The target is a type II toxin-antitoxin system HicA family toxin from Candidatus Vogelbacteria.

Target sequence: MSKLPALKPKHAIKILTKLGFTEKRQKGSHKIFENSAGTVFVIAVHGNKELRAGITHELRQVSGLSDDEFLKLLKK

Starting nanobody (VHH) sequence: QVKLEESGGGLVQAGGSLRLSCAASGRTSRIITMGWFRQTPGKERELVAAIIVRNGITHYADSVKGRFTISRDNAKSTVYLQMNSLKPEDTAVYYCAAQELFKTNLYWGPGTQVTVSS

Co-folded model of the target and the binder:
């Protein structure tokens, strides 16, 4: 399996928004996103630094997309 | 269009169990998440449980963790809610909901009544 690219906060938020998530609250550096079906996704934002390792894989998991569909979403 | 139909509701004694079913029909290929919400009169619907249908990842409200289990049968486009150790406060109308890919709005079923007597 090819490794997924690391994401910066702006890119991850764009993807979350496309998937129907909205930011519900922020706790310190943690932004907490939810969609209408109750799925929760949390990112820790430290300026413009890339998000922690594993976030991109977790984002794919909550998206429910295939590898190919998710990679296309990332390029947009 | 997606249509959702719940079944399995009814009257049950406290401590008992019920199993709800929700069958999806129509254009179901774009459904990403299915789940259950419940509502009592005068309150907003609250999430009970949800499942991402393609990978089986689940989410539960704190009030039902350890008692309720959501599961799926993708071949039948159906999800189930096994409700164990029922309490009177679980009494509500239970609604099946489905989320399509890239949509914020949910499809809803008509609801099924669950009544737990003490």
């Amino acid at each position: 399996m090819s490794k997924l690219p690391a994401l910066k906060p702006k890119h991850a938020i764009k993807i979350l928004t496309k998937l129907g998530f909205t930011e519900k609250r922020q706790k310190g550096s943690h932004k907490i996103f939810e969609n209408s079906a109750g799925t929760v996704f949390v990112i820790a934002v430290h300026g413009n630094k890339e998000l922690r390792a594993g976030i991109t894989h977790e984002l794919r998991q909550v998206s429910g997309l295939s590898d190919d569909e998710f990679l296309k979403l990332l390029k947009k | 269009q997606v249509k959702l139909e719940e079944s399995g509701g009814g009257l049950v004694q406290a401590g008992g169990s019920l199993r709800l079913s929700c069958a999806a029909s129509g254009r179901t290929s774009r459904i990403i998440t299915m789940g259950w919400f419940r509502q009592t009169p005068g309150k907003e619907r609250e999430l009970v449980a949800a499942i991402i249908v393609r990978n089986g990842i689940t989410h539960y409200a704190d009030s039902v963790k350890g008692r309720f289990t959501i599961s799926r049968d993708n071949a039948k486009s159906t999800v189930y809610l096994q409700m164990n150790s029922l309490k009177p406060e679980d009494t509500a109308v239970y609604y099946c909901a489905a989320q399509e890919l890239f949509k914020t709005n949910l499809y809803w079923g008509p609801g099924t009544q669950v009544t737990v007597s003490s």

All structures and binding effects described here are computed estimates that only experiments could confirm.

## Trial 1: Q99T and L106I

The starting nanobody is the first template, the best design so far. Q99T and L106I alter its CDR3, where Gln99 hydrogen-bonds to target Asn35 and touches Ala37, and Leu106 covers target Ser36 and Ala37. In silico, the variant's affinity declines sharply relative to the template. No reliable binding pose emerges. The β-branched replacements may fit this surface poorly, but their effects cannot be separated.

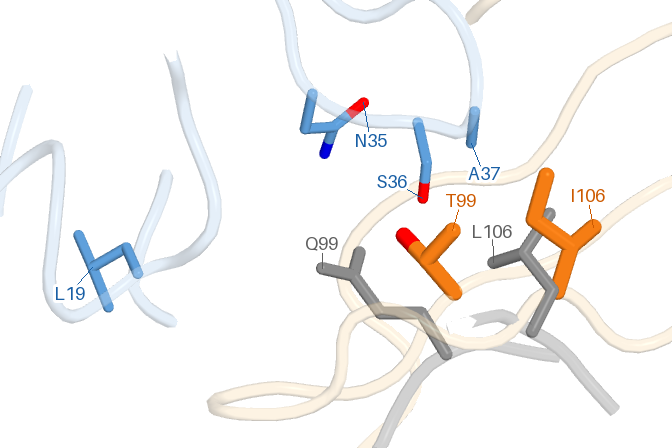
Q99T and L106I near target Asn35, Ser36 and Ala37, with old side chains gray, new ones orange and target residues blue. Dashes in these pictures mark polar contacts in a single prediction; the text follows the consensus of the predictions, so the two can differ.

## Trial 2: L101F

L101F places an aromatic ring in CDR3 where Leu101 rests against target Leu65. When it is applied, binding is expected to weaken greatly, and the template stays. The variant's contacts are unresolved. Since both residues are hydrophobic, the ring's size or shape is the likely difficulty.

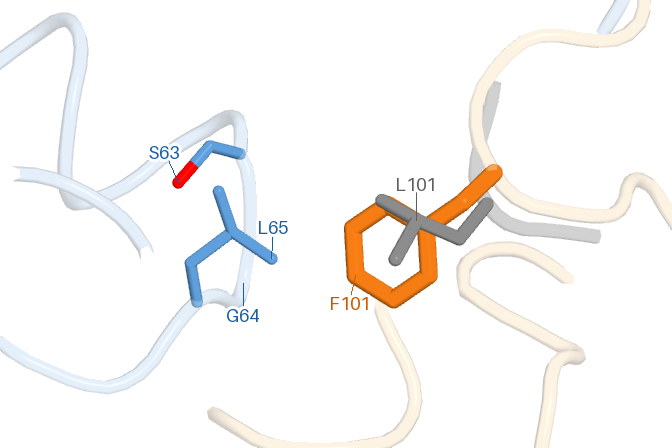
L101F beside target Ser63, Gly64 and Leu65.

## Trial 3: T104Q and N105L

T104Q and N105L change adjacent CDR3 residues. Thr104 lies against target Gly20 and hydrogen-bonds through its backbone to target Ser36, which binder Asn105 only grazes. The prediction flags a loss of affinity, so neither change is kept. With the pose uncertain, a disturbed fit around target Ser36 is only a possible explanation.

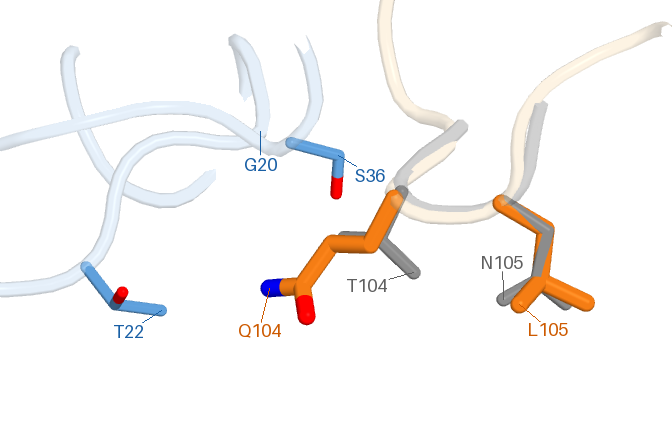
T104Q and N105L near target Gly20, Thr22 and Ser36.

## Trial 4: I32Y and T33I

I32Y and T33I enlarge two CDR1 residues. Ile32 skims target Ser63 and Gly64, while Thr33 meets target Ala37. Computed affinity falls below that of the template, which is retained. The variant cannot be placed reliably on the target, and either change could be responsible.

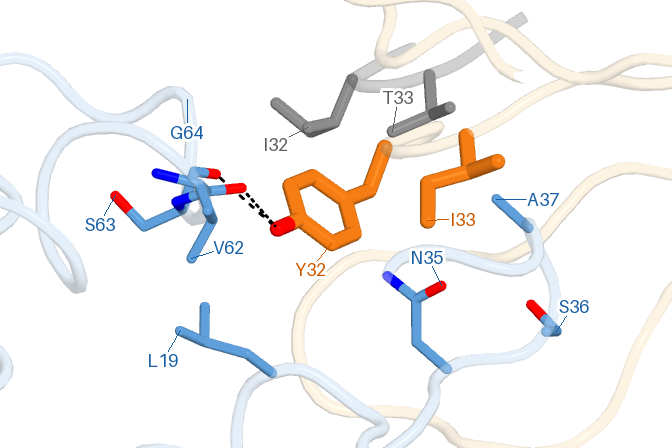
I32Y and T33I among target Leu19, Asn35, Ala37, Val62 and Ser63.

## Trial 5: I57D

I57D introduces a negative charge in CDR2, where Ile57 leans on target Gln61. With this change, predicted binding weakens markedly, and isoleucine stays. No dependable pose is available, but a carboxylate may be costly to withdraw from water without a complementary partner.

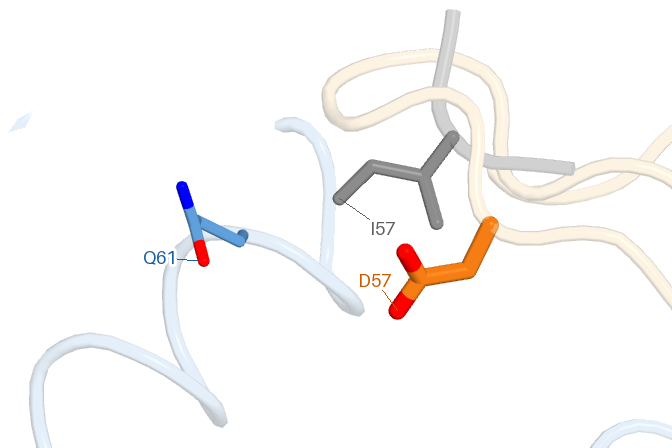
I57D next to target Gln61.

## Trial 6: L101I

L101I moves the branch point of the CDR3 side chain that contacts target Leu65. The prediction flags little or no effect on affinity, and the template keeps leucine. Ile101 still reaches target Leu65. Set beside the phenylalanine result, this suggests that the site accepts aliphatic groups of about leucine's size.

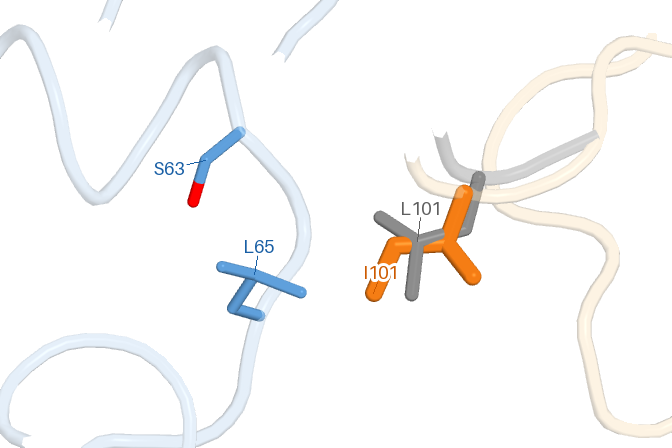
L101I beside target Ser63 and Leu65.

## Trial 7: F102L

F102L removes the CDR3 ring that lies against target Leu19 and Leu73. In silico, affinity declines relative to the template, so Phe102 remains. The new contacts are uncertain. Leucine is still nonpolar, but probably offers too little surface to span this hydrophobic patch.

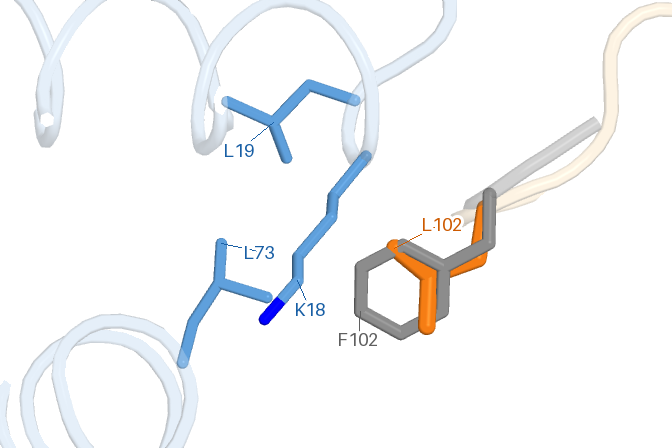
F102L near target Lys18, Leu19 and Leu73.

## Trial 8: I32V and I52P

I32V shortens CDR1 Ile32, in marginal contact with target Ser63 and Gly64, and I52P replaces CDR2 Ile52, which abuts target Val62. When both are applied, binding is expected to weaken severely, and the template stands. No trustworthy pose results. Proline could distort CDR2 by restricting its backbone, though the trial does not isolate that change.

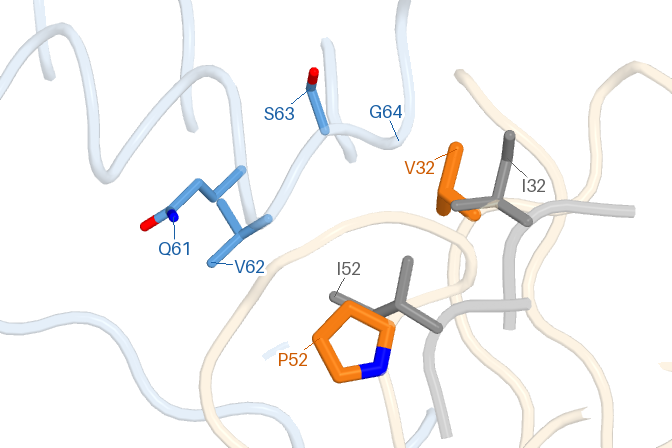
I32V and I52P along target Gln61, Val62, Ser63 and Gly64.

## Trial 9: L106G

L106G deletes the CDR3 side chain covering target Ser36 and Ala37. The calculation flags an affinity loss, and leucine is retained. The bound arrangement is unclear, but glycine plausibly costs both nonpolar contact and loop rigidity.

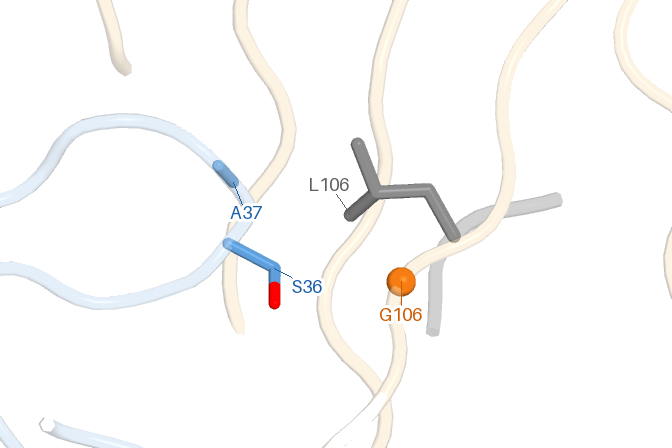
L106G beside target Ser36 and Ala37.

## Trial 10: N55I

N55I substitutes a hydrocarbon for the CDR2 amide that hydrogen-bonds to the backbone of target Gln61. Modelled affinity drops below the template's, so Asn55 stays. The variant has no well-defined pose. Isoleucine's side chain cannot form hydrogen bonds and may be a poorer neighbor for this polar stretch of target.

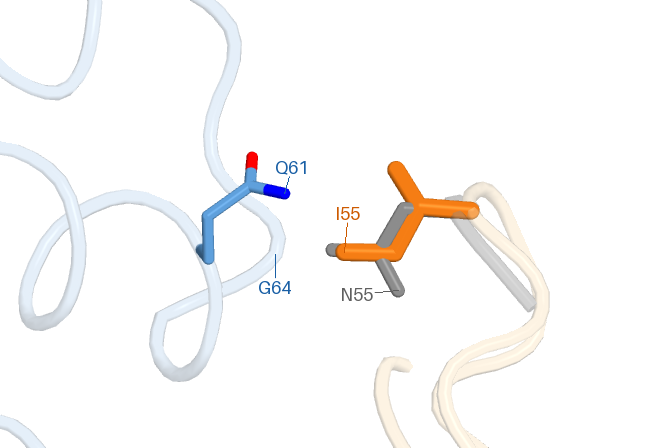
N55I, with the variant laid onto the template's pose, near target Gln61 and Gly64.

## Trial 11: A50P and R54H

A50P and R54H both alter CDR2. Ala50 scarcely reaches target Ala37, whereas Arg54 forms a salt bridge with target Glu69. When they are applied, binding is predicted to strengthen greatly, and the variant becomes the template.

Pro50 fits against target Gly38 and Thr39, and His54 against target Gly64. Elsewhere, binder Ile32 settles onto target Ser63, binder Thr33 hydrogen-bonds to target Asn35, and binder Ile52 reaches target Thr39. The salt bridge disappears, as do the Asn55 hydrogen bond and Ile57 contact with target Gln61, and the Gln99 contact with target Ala37. A closer overall fit seems to outweigh these losses, although this trial cannot divide the credit between the changes.

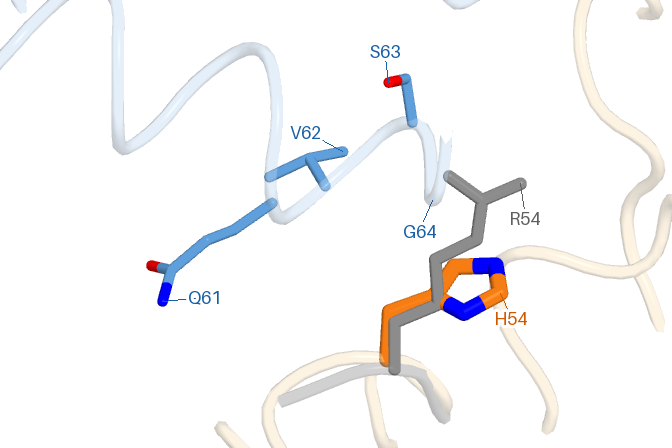
R54H, with the old binder laid onto the new pose, near target Gln61, Val62, Ser63 and Gly64.

## Trial 12: I32Y

I32Y, now made alone, replaces the CDR1 isoleucine resting on target Ser63. The prediction flags an affinity gain, and Tyr32 enters the template.

Its ring meets target Phe21 and Val62, and it hydrogen-bonds to target Asn35 and the Leu19 backbone. Binder Gln99 trades its bond to target Asn35 for bonds to the backbone of Ser36 and Ala37, and also lies against Ser36. Tyrosine probably suits this mixed site because it pairs a nonpolar ring with a polar tip. The loss in trial 4 may therefore reflect T33I or the earlier template.

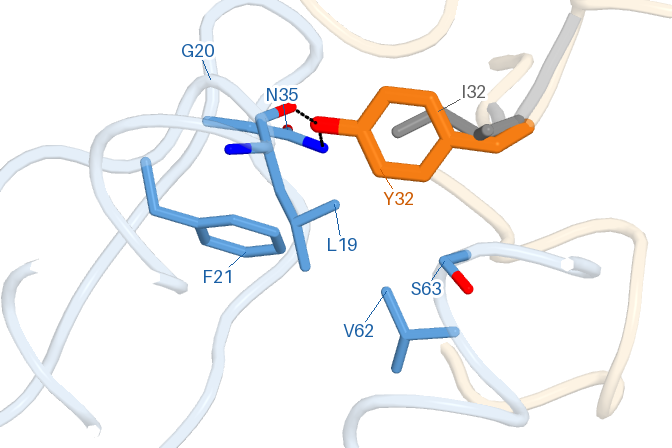
I32Y among target Leu19, Phe21, Asn35, Val62 and Ser63.

## Trial 13: P50N

P50N exchanges the CDR2 ring seated on target Gly38 and Thr39 for a polar amide. In silico, affinity falls far below the template's, and proline stays. No reliable pose shows why. Asparagine may sacrifice both the compact nonpolar contact and the backbone restraint that proline provides.

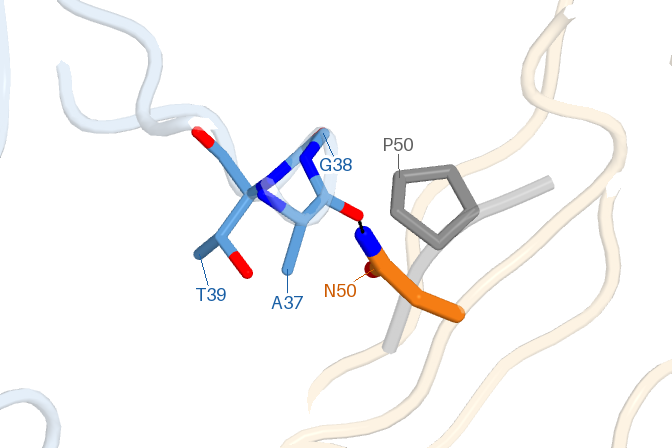
P50N beside target Ala37, Gly38 and Thr39.

## Trial 14: T104Y

T104Y puts a large ring on the CDR3 residue whose backbone hydrogen-bonds to target Ser36. With it in place, binding is expected to weaken substantially, so Thr104 is kept. The new contacts are undetermined. Bulk may push the loop away from the target, a reading consistent with the paired trial that placed glutamine here.

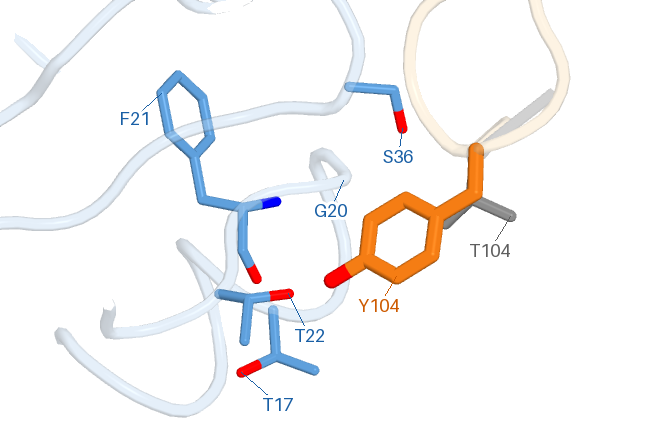
T104Y, with the variant laid onto the template's pose, near target Gly20, Phe21, Thr22 and Ser36.

## Trial 15: I52M

I52M gives CDR2 a longer, unbranched side chain where Ile52 touches target Thr39 and Val62. The calculation flags improved affinity, and the template adopts Met52.

Methionine preserves those contacts and extends to target Phe21, probably because its flexible chain can follow the hydrophobic surface. Binder Phe102 also gains a main-chain hydrogen bond with the backbone of target Leu19, while binder His59 loses contact with target Val40.

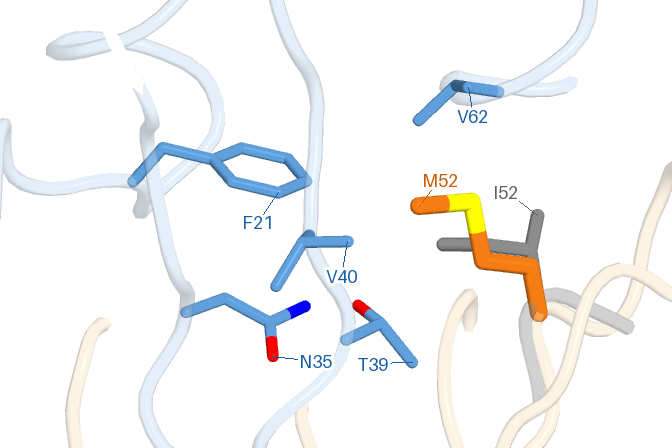
I52M among target Phe21, Thr39, Val40 and Val62.

## Trial 16: Q99N

Q99N shortens a CDR3 side chain by one methylene group. In this template, Gln99 hydrogen-bonds to the backbone of target Gly20, Ser36 and Ala37 and lies along Asn35 and Ser36. Computed affinity declines steeply, and glutamine is retained.

Asn99 only brushes target Asn35, Ser36 and Ala37, and binder Phe102 loses its backbone bond to target Leu19. The amide group is the same, so the likely deficit is reach.

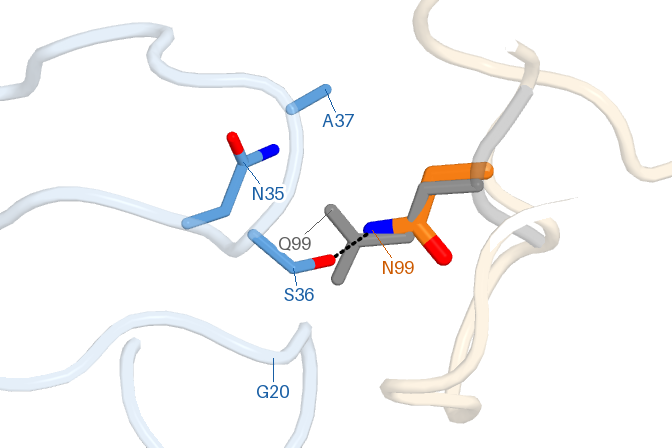
Q99N near target Gly20, Asn35, Ser36 and Ala37.

## Trial 17: T33S

T33S removes a methyl group from CDR1 Thr33, which hydrogen-bonds to target Asn35 and touches Ala37 and Thr39. When it is applied, predicted binding strengthens, and Ser33 joins the template.

Serine gives up the packing but keeps the bond to target Asn35 and adds one to Thr39. Without the methyl, the hydroxyl may be freer to orient toward these polar partners.

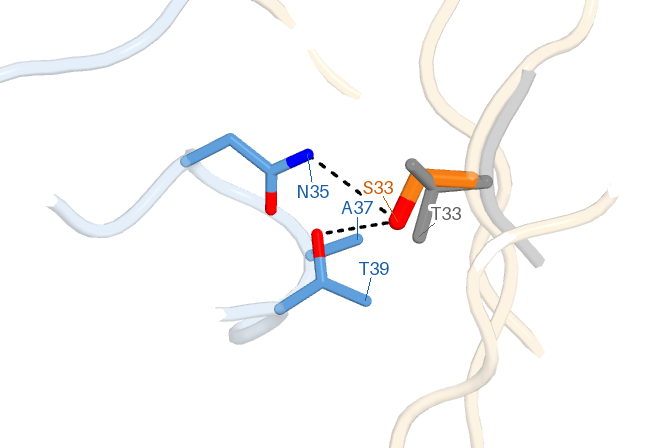
T33S beside target Asn35, Ala37 and Thr39.

## Trial 18: N55Y and L101T

N55Y enlarges the CDR2 residue lying against target Gln61, and L101T shrinks the CDR3 residue contacting target Leu19, Ser63 and Leu65. The prediction flags a large affinity loss, and neither change is carried forward.

Tyr55 still meets target Gln61. Thr101 touches target Leu65 and hydrogen-bonds to the Ser63 backbone, but no longer reaches Leu19. Binder Gln99 swaps its bond to target Gly20 for one to Asn35, and binder His59 regains target Val40. Reduced hydrophobic contact at binder position 101 is a plausible cause, though the tyrosine may contribute.

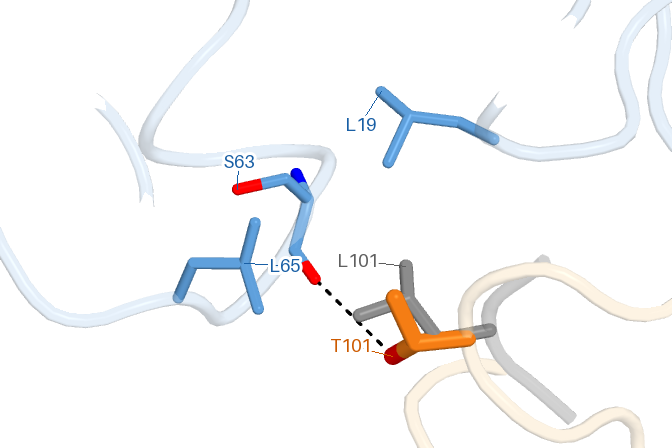
L101T near target Leu19, Ser63 and Leu65.

## Trial 19: H54R

H54R restores the original CDR2 arginine where His54 rests on target Gly64. In silico, affinity declines greatly relative to the template, which keeps histidine.

Arg54 also contacts target Gly64 but does not recover the salt bridge to Glu69. Binder Asn55 leaves target Gln61, and binder Gln99 and Phe102 lose their bonds to the backbone of target Gly20 and Leu19, respectively. Renewed contacts from binder His59 to target Val40 and binder Gln99 to target Asn35 apparently fail to compensate. Histidine thus matters in its own right here, perhaps because its compact ring lets the whole interface seat better.

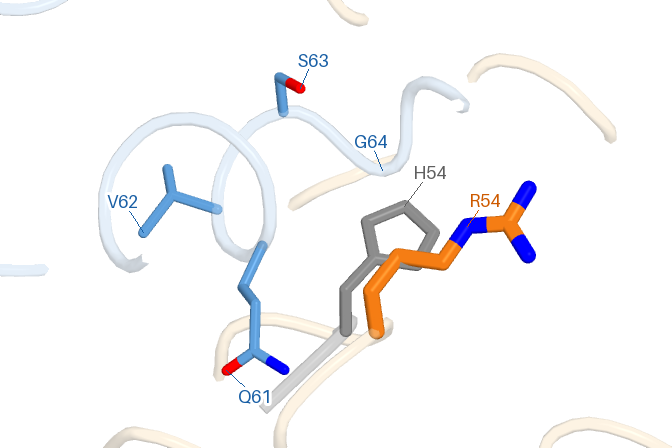
H54R beside target Gln61, Val62, Ser63 and Gly64.

## The resulting design

The best design carries I32Y, T33S, A50P, I52M and R54H. It is predicted to bind far better than the starting nanobody, and its interface is modelled with confidence.

Final sequence: QVKLEESGGGLVQAGGSLRLSCAASGRTSRIYSMGWFRQTPGKERELVAPIMVHNGITHYADSVKGRFTISRDNAKSTVYLQMNSLKPEDTAVYYCAAQELFKTNLYWGPGTQVTVSS

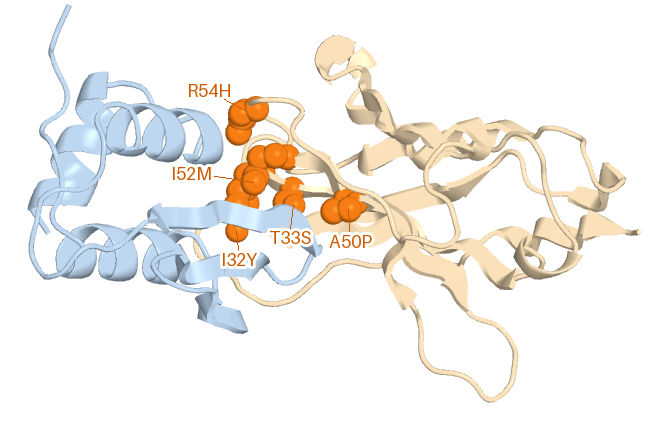
The final complex, with the target pale blue, the binder pale orange and side chains that differ from the start as orange spheres.

The predictions favor a binder that covers the target's hydrophobic side chains while hydrogen-bonding to the backbone between them. Binder Tyr32 does both, sharing target Phe21 and Val62 with the flexible Met52. Target Leu19, Leu65 and Leu73 are best served by a leucine-sized aliphatic group at binder position 101 and an aromatic ring at 102.

Along target Asn35 to Thr39, the favored binder residues are a small hydroxyl-bearing serine at 33, proline at 50, a long-reaching glutamine at 99 and leucine at 106. Binder Phe37, Leu47 and His59 also contact this stretch, though alternatives are untested. Near target Gln61 and Gly64, the preference is for binder His54 and Asn55.

In the binder, the predictions argue against aromatic bulk at 101 or 104, smaller side chains at 99, 102 or 106, asparagine at 50, isoleucine at 55 and aspartate at 57. They also disfavor arginine at 54, where overall fit appears to matter more than the chance of a salt bridge.